Engineer: The target is a bacterial helix-turn-helix transcriptional regulator: MQQGHAELQARVVLAQNMRLLRAERSLSQEALADLAGLHRTYIGAIERGERNLSIDNVERIAIALGVHITRLFQETQTPEQKP

The starting binder is a nanobody: QVQLVESGGGSVQAGGSLRLSCAASGNISSIQSVGWFRQAPGKEREGVAALIIKTGRTYYADSVKGRFTVSLDNAKNTVYLQMNSLKPEDTALYYCAAFEYDSGGDGYYGNGKIYWGQGTQVTVSA

How does it sit, numbering each chain sequentially rather than by an antibody scheme?

Analyst: All structures and binding effects here are computed, not measured. The binder's Ile52 in CDR2 rests against target Asp34 and Leu35, while its Tyr59 covers target Leu27, Ala31 and Leu35. Ser33 in CDR1 hydrogen-bonds to that same Leu35's backbone.

In CDR3, Phe99 lies against target Ala36, Arg60, Ile63 and Ala64, and Tyr101 meets target Gly37. The backbones of binder Glu100 and Gly112 hydrogen-bond to target Arg60. Binder Phe37, Ile114 and Trp116 gather around target Ile63, and binder Glu44 forms a salt bridge with target Arg71.

Engineer: Are the binder mutations S33A and Y59K harmful or helpful to the complex?

Analyst: Very harmful, the prediction says. Alanine lacks the hydroxyl for bonding to target Leu35's backbone, and lysine brings charge to a nonpolar patch. The design has no reliable pose, so either explanation is an inference.

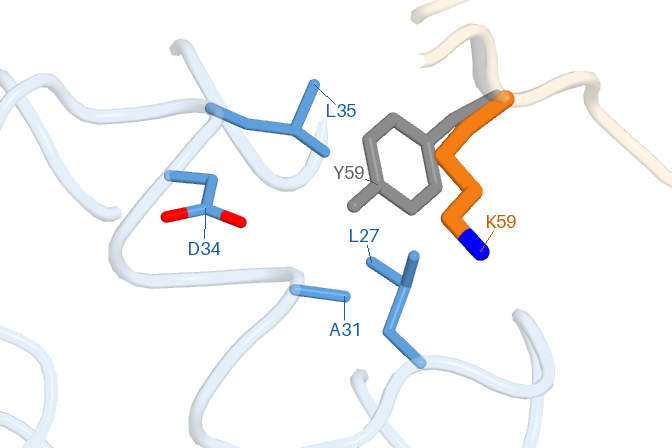
Y59K laid onto the starting pose near target Leu27, Ala31 and Leu35, with the old side chain gray, the new one orange and target residues blue. Throughout, dashed lines are the polar contacts of just the one model drawn; the text goes by what most predictions agree on, which may be fewer bonds.

Engineer: Is S33N with D106P enhancing, neutral or detrimental for affinity?

Analyst: Strongly detrimental, as modelled, with no dependable placement. Asparagine may not fit where serine reaches target Leu35. Binder Asp106 has no steady contact to lose, but proline could restrict the shape of CDR3.

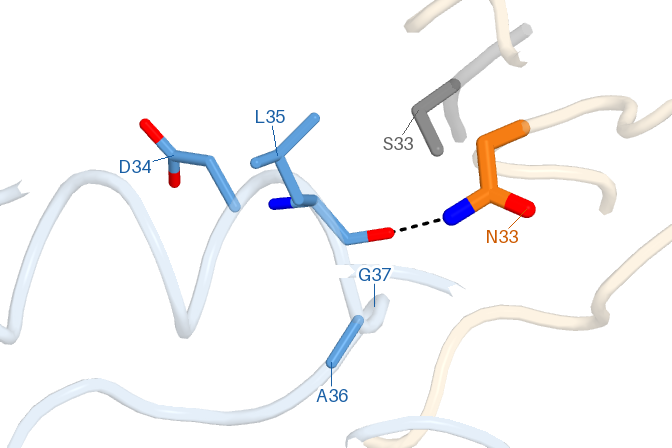
S33N beside target Asp34, Leu35, Ala36 and Gly37.

Engineer: Does F99H with E100Y make a weaker or stronger partner?

Analyst: Weaker, by prediction, and its position is uncertain. Histidine is more polar than phenylalanine and may suit target Ala36 and Ile63 less well. Binder Glu100 bonds through its backbone, so that contact says little about tyrosine's effect.

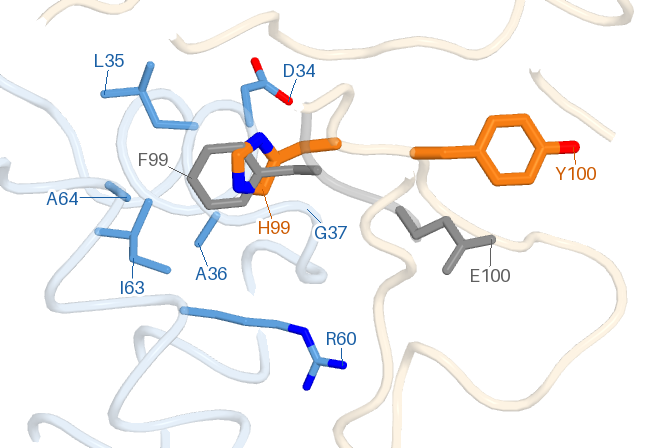
F99H and E100Y near target Ala36, Arg60, Ile63 and Ala64.

Engineer: Is Y59K with G112D likely to strengthen binding?

Analyst: No, it is predicted to weaken it greatly. Aspartate might seem a match for target Arg60, but the binder's glycine already bonds there through its backbone, and a side chain could disturb that geometry. Lysine again replaces an aromatic ring. No trustworthy pose emerges, and the effects cannot be separated.

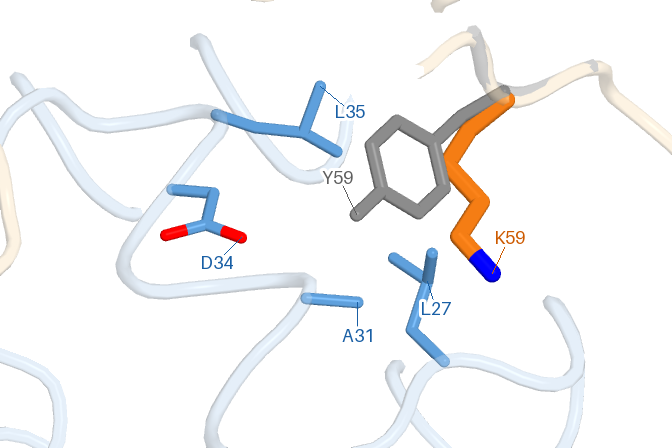
Y59K overlaid on the starting pose beside target Leu27, Ala31, Asp34 and Leu35.

Engineer: Does Y59M with F99Y help or hurt?

Analyst: It hurts badly in the prediction, leaving the new contacts unclear. Methionine gives up the flat ring over target Leu27 and Leu35. Tyrosine adds a hydroxyl near target Ala36 and Ile63, where it may lack room or a bonding partner.

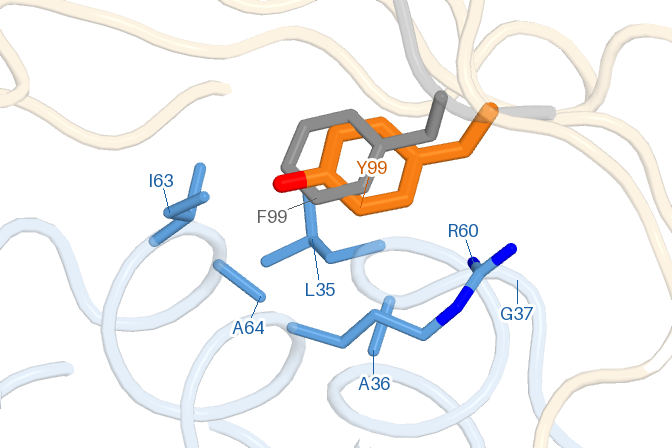
F99Y among target Ala36, Arg60, Ile63 and Ala64.

Engineer: How do D102Y and G112E affect the bound state?

Analyst: It is predicted to be greatly destabilised, with no settled arrangement. Binder Asp102 only grazes target Gly37, and tyrosine may be too bulky there. Glutamate could distort the binder backbone that meets target Arg60.

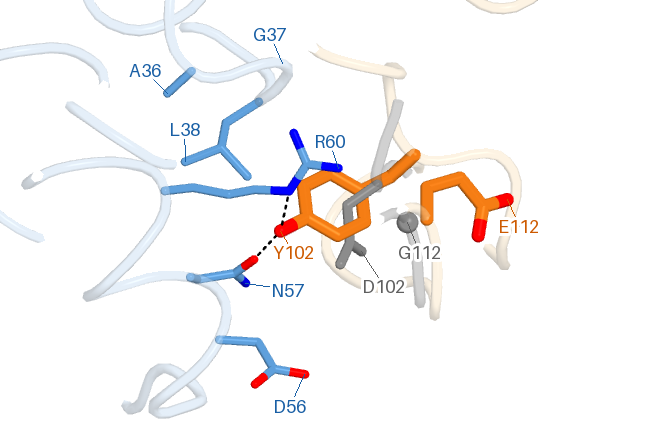
D102Y and G112E near target Gly37, Asp56, Asn57 and Arg60.

Engineer: Is D102Q with D106Q harmful or helpful?

Analyst: Harmful, as computed. Both mutations swap a negative charge for a longer, neutral amide. Neither aspartate has much contact and the design cannot be placed reliably, so the contacts don't explain this loss.

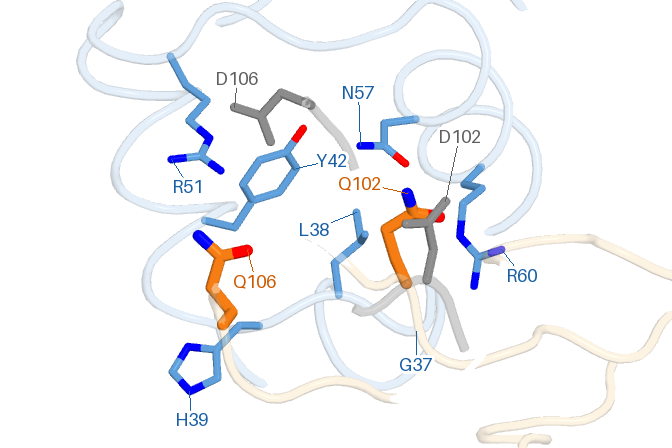
D102Q and D106Q with target Gly37, His39, Tyr42 and Arg51.

Engineer: How would you classify I52V with G112L for affinity?

Analyst: Detrimental, by prediction. The pose is uncertain, but the shorter valine may reach target Asp34 and Leu35 less well, and leucine may crowd the place where glycine approaches target Arg60.

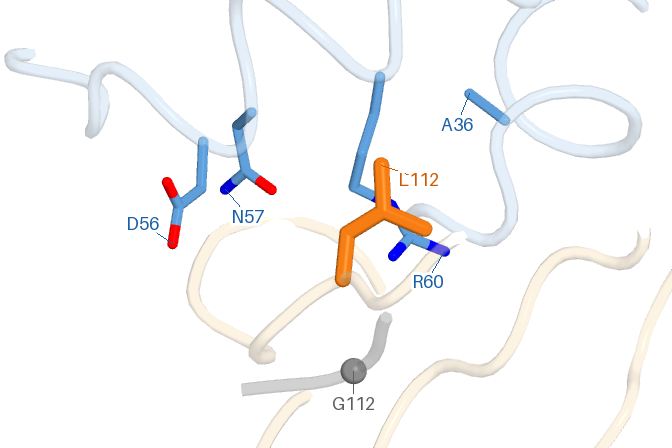
G112L laid onto the starting pose near target Asp56, Asn57 and Arg60.

Engineer: Is the design with D102K and G112R a weaker or stronger partner?

Analyst: Much weaker, it appears from the prediction, which offers no firm pose. Both mutations add positive charge near target Arg60, so repulsion is plausible. Yet acidic and nonpolar replacements of binder Gly112 also accompany losses. Glycine itself may matter, though it never changes alone.

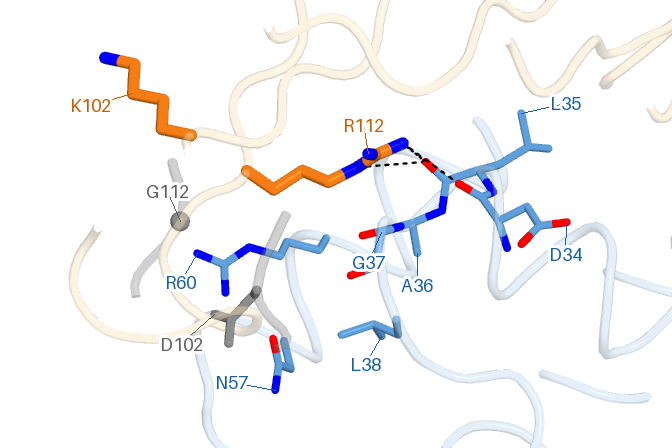
G112R and D102K near target Gly37, Asn57 and Arg60.

Engineer: Is Y59G with D102Y likely to strengthen binding?

Analyst: No, binding is expected to fall sharply. Glycine removes the side chain covering target Leu27, Ala31 and Leu35, while tyrosine adds bulk beside target Gly37. Either could be responsible, and the new contacts are unresolved. The starting design remains the current lead.

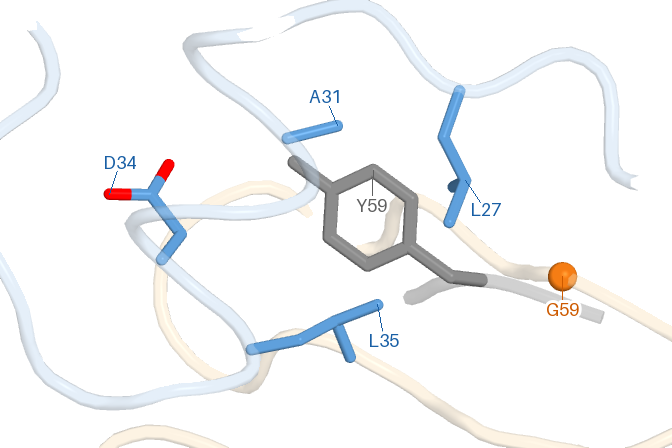
Y59G opposite target Leu27, Ala31 and Leu35.

Engineer: Does R57K with D102N help or hurt?

Analyst: It helps, as modelled, and becomes the current lead. Where aspartate only grazes target Gly37, binder Asn102 makes a backbone-to-backbone hydrogen bond with it, bonds to target Asn57 and rests against target Arg60. A neutral amide keeps aspartate's size but can donate hydrogen bonds, which may suit this site.

Binder Arg57 only brushes target Glu30, and its lysine replacement has no steady contact. Elsewhere, binder Tyr101 gains a hydrogen bond to target His39, and binder Glu44 loses its salt bridge. The new contacts centre on asparagine, but neither mutation is tested alone.

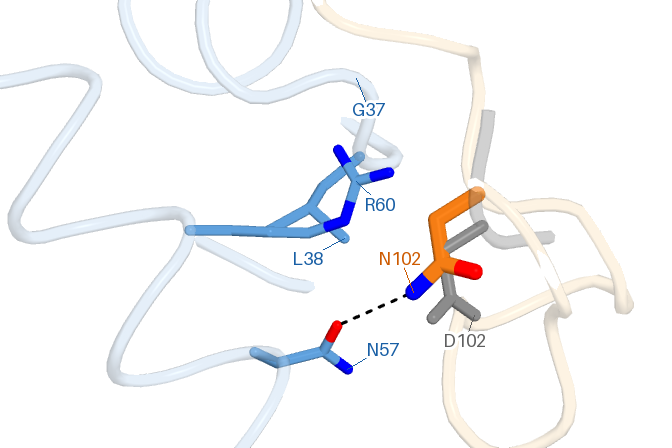
D102N with target Gly37, Leu38, Asn57 and Arg60.

Engineer: How would you characterise the impact of F99L on the bound state?

Analyst: It is predicted to be stabilised, so F99L is carried forward. Just before this mutation, binder Phe99 touches target Leu35, Ala36, Ile63 and Ala64; leucine meets target Ala36, Arg60 and Ile63. Binder Ile114 gains contact with target Glu59, while binder Asp106 loses one with target Tyr42. A smaller, fully nonpolar side chain seems to fit better, consistent with the poorer histidine and tyrosine designs.

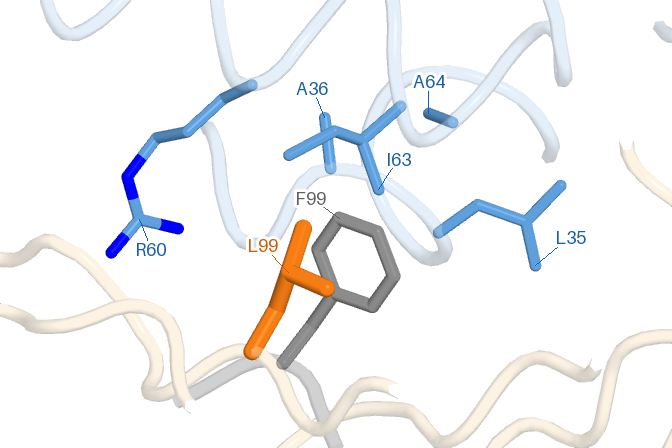
F99L among target Leu35, Ala36, Arg60, Ile63 and Ala64.

Engineer: Is D106S with I114P harmful or helpful to the complex?

Analyst: Neither; it is computed to be roughly neutral, and the current lead stays. Proline keeps isoleucine's contacts with target Glu59 and Ile63 but not Arg60. Binder position 106 goes from skimming target Arg51 to skimming target His39. The pose shifts: binder Phe37 gains target Gly66, binder Tyr101 leaves target Gly37, and binder Asn102 loses its bond to target Asn57. The changes may offset each other.

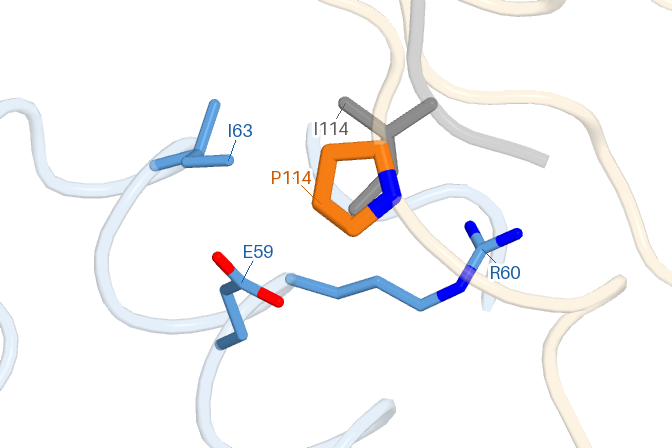
I114P beside target Glu59, Arg60 and Ile63.

Engineer: Is I52W enhancing, neutral or detrimental for affinity?

Analyst: Severely detrimental in the prediction, so it is dropped. Binder Ile52 fits against the target helix at Asp34 and Leu35, whereas the tryptophan design finds no convincing pose. The large, rigid ring probably lacks room.

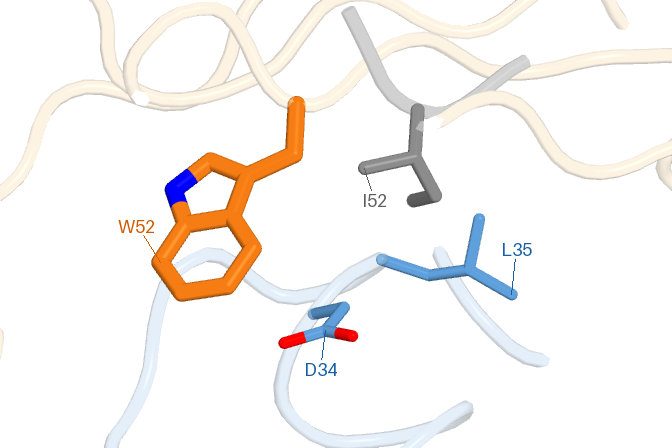
I52W next to target Asp34 and Leu35.

Engineer: Does Y59W with D106Y make a weaker or stronger partner?

Analyst: Stronger, by prediction, and it becomes the current lead. Binder Tyr59 covers target Leu27, Ala31 and Leu35. Tryptophan keeps Leu27, trades the others for target Arg25, Leu65 and Gly66, and hydrogen-bonds to target Ala64's backbone. Its broad ring and NH donor seem suited to bridging these helices.

Binder Tyr106 lies against target His39, whereas aspartate only skims target Arg51. Binder Phe37 gains target Gly66, binder Ile52 gains target Ala31, and binder Lys57 bonds to target Ser26's backbone, though binder Ile114 leaves target Glu59. Both mutations may contribute.

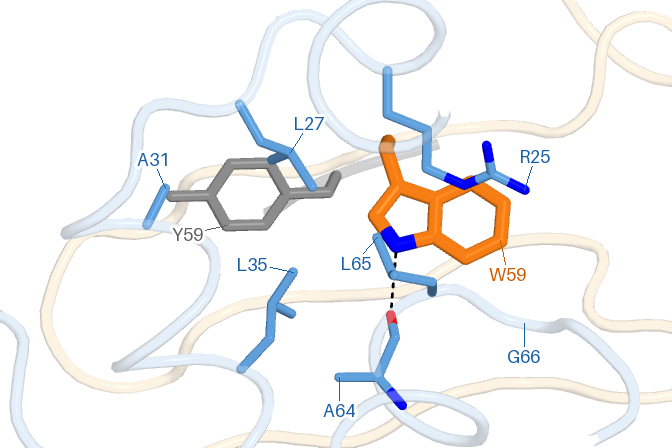
Y59W with target Arg25, Leu27, Ala64, Leu65 and Gly66.

Engineer: Is Q32L with W59Y likely to strengthen binding?

Analyst: No, predicted binding is far weaker. Tyrosine returns to target Leu27, Ala31 and Leu35, giving up tryptophan's reach and hydrogen bond. Binder Gln32 rests on target Gly37, but leucine only brushes that area. The pose shifts, and although binder Ile114 regains target Glu59, binder Ser33 and Ile52 lose packing against target Leu35 and Ala31 respectively. Binder Lys54 also loses a salt bridge to target Asp34. This supports a role for tryptophan, but Q32L may share the blame.

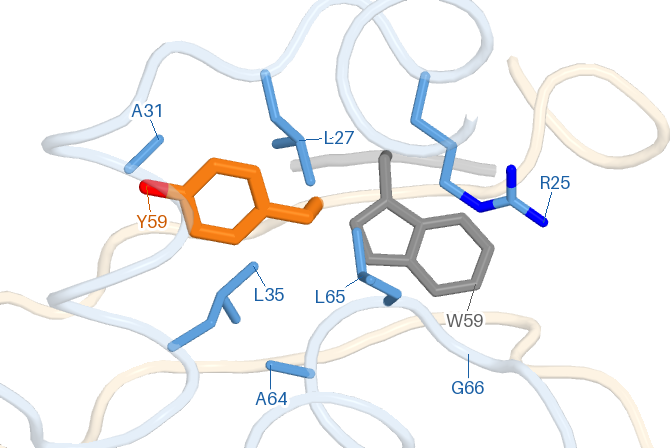
W59Y with target Arg25, Leu27, Ala31, Leu35 and Ala64.

Engineer: Which design is best overall?

Analyst: The one carrying R57K, Y59W, F99L, D102N and D106Y. It is predicted to bind far better than the start, with a confidently modelled interface.

Its sequence is: QVQLVESGGGSVQAGGSLRLSCAASGNISSIQSVGWFRQAPGKEREGVAALIIKTGKTWYADSVKGRFTVSLDNAKNTVYLQMNSLKPEDTALYYCAALEYNSGGYGYYGNGKIYWGQGTQVTVSA

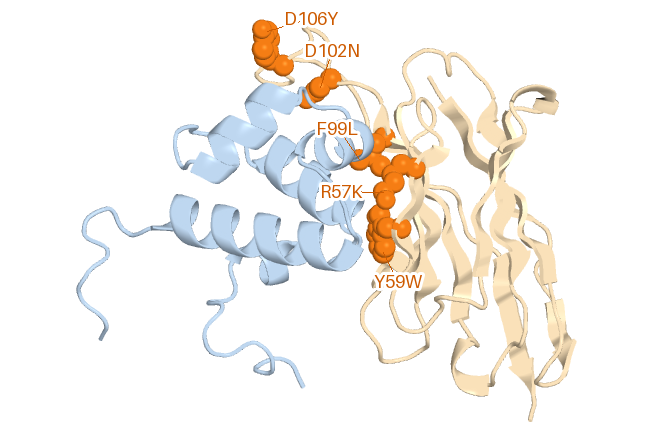
The final complex, with the target pale blue, the binder pale orange and side chains that differ from the start as orange spheres.

Engineer: What does this target want from a binder?

Analyst: The predictions favor nonpolar side chains sized to its helical surface. On the binder, that means Ile52 against target Leu35, Leu99 against target Ala36 and Ile63, and Trp59 spanning target Leu27 and Leu65. Binder Phe37, Ile114 and Trp116 complete the packing around target Ile63.

Around that core, they favor hydrogen bonds: small Ser33 to target Leu35's backbone, the short amide Asn102 to target Gly37 and Asn57, and the Glu100 and Gly112 backbones to target Arg60. The best design also sets Gln32 and Tyr101 on target Gly37, aromatic Tyr106 on target His39, and Lys54 and Lys57 by target Asp34 and Ser26 respectively.

They most clearly disfavor tryptophan at binder position 52. With less certainty, because the mutations come in pairs, they also argue against replacing binder Ser33 or Gly112, and against non-aromatic residues at binder position 59, polar rings at 99, and long or bulky side chains at 102.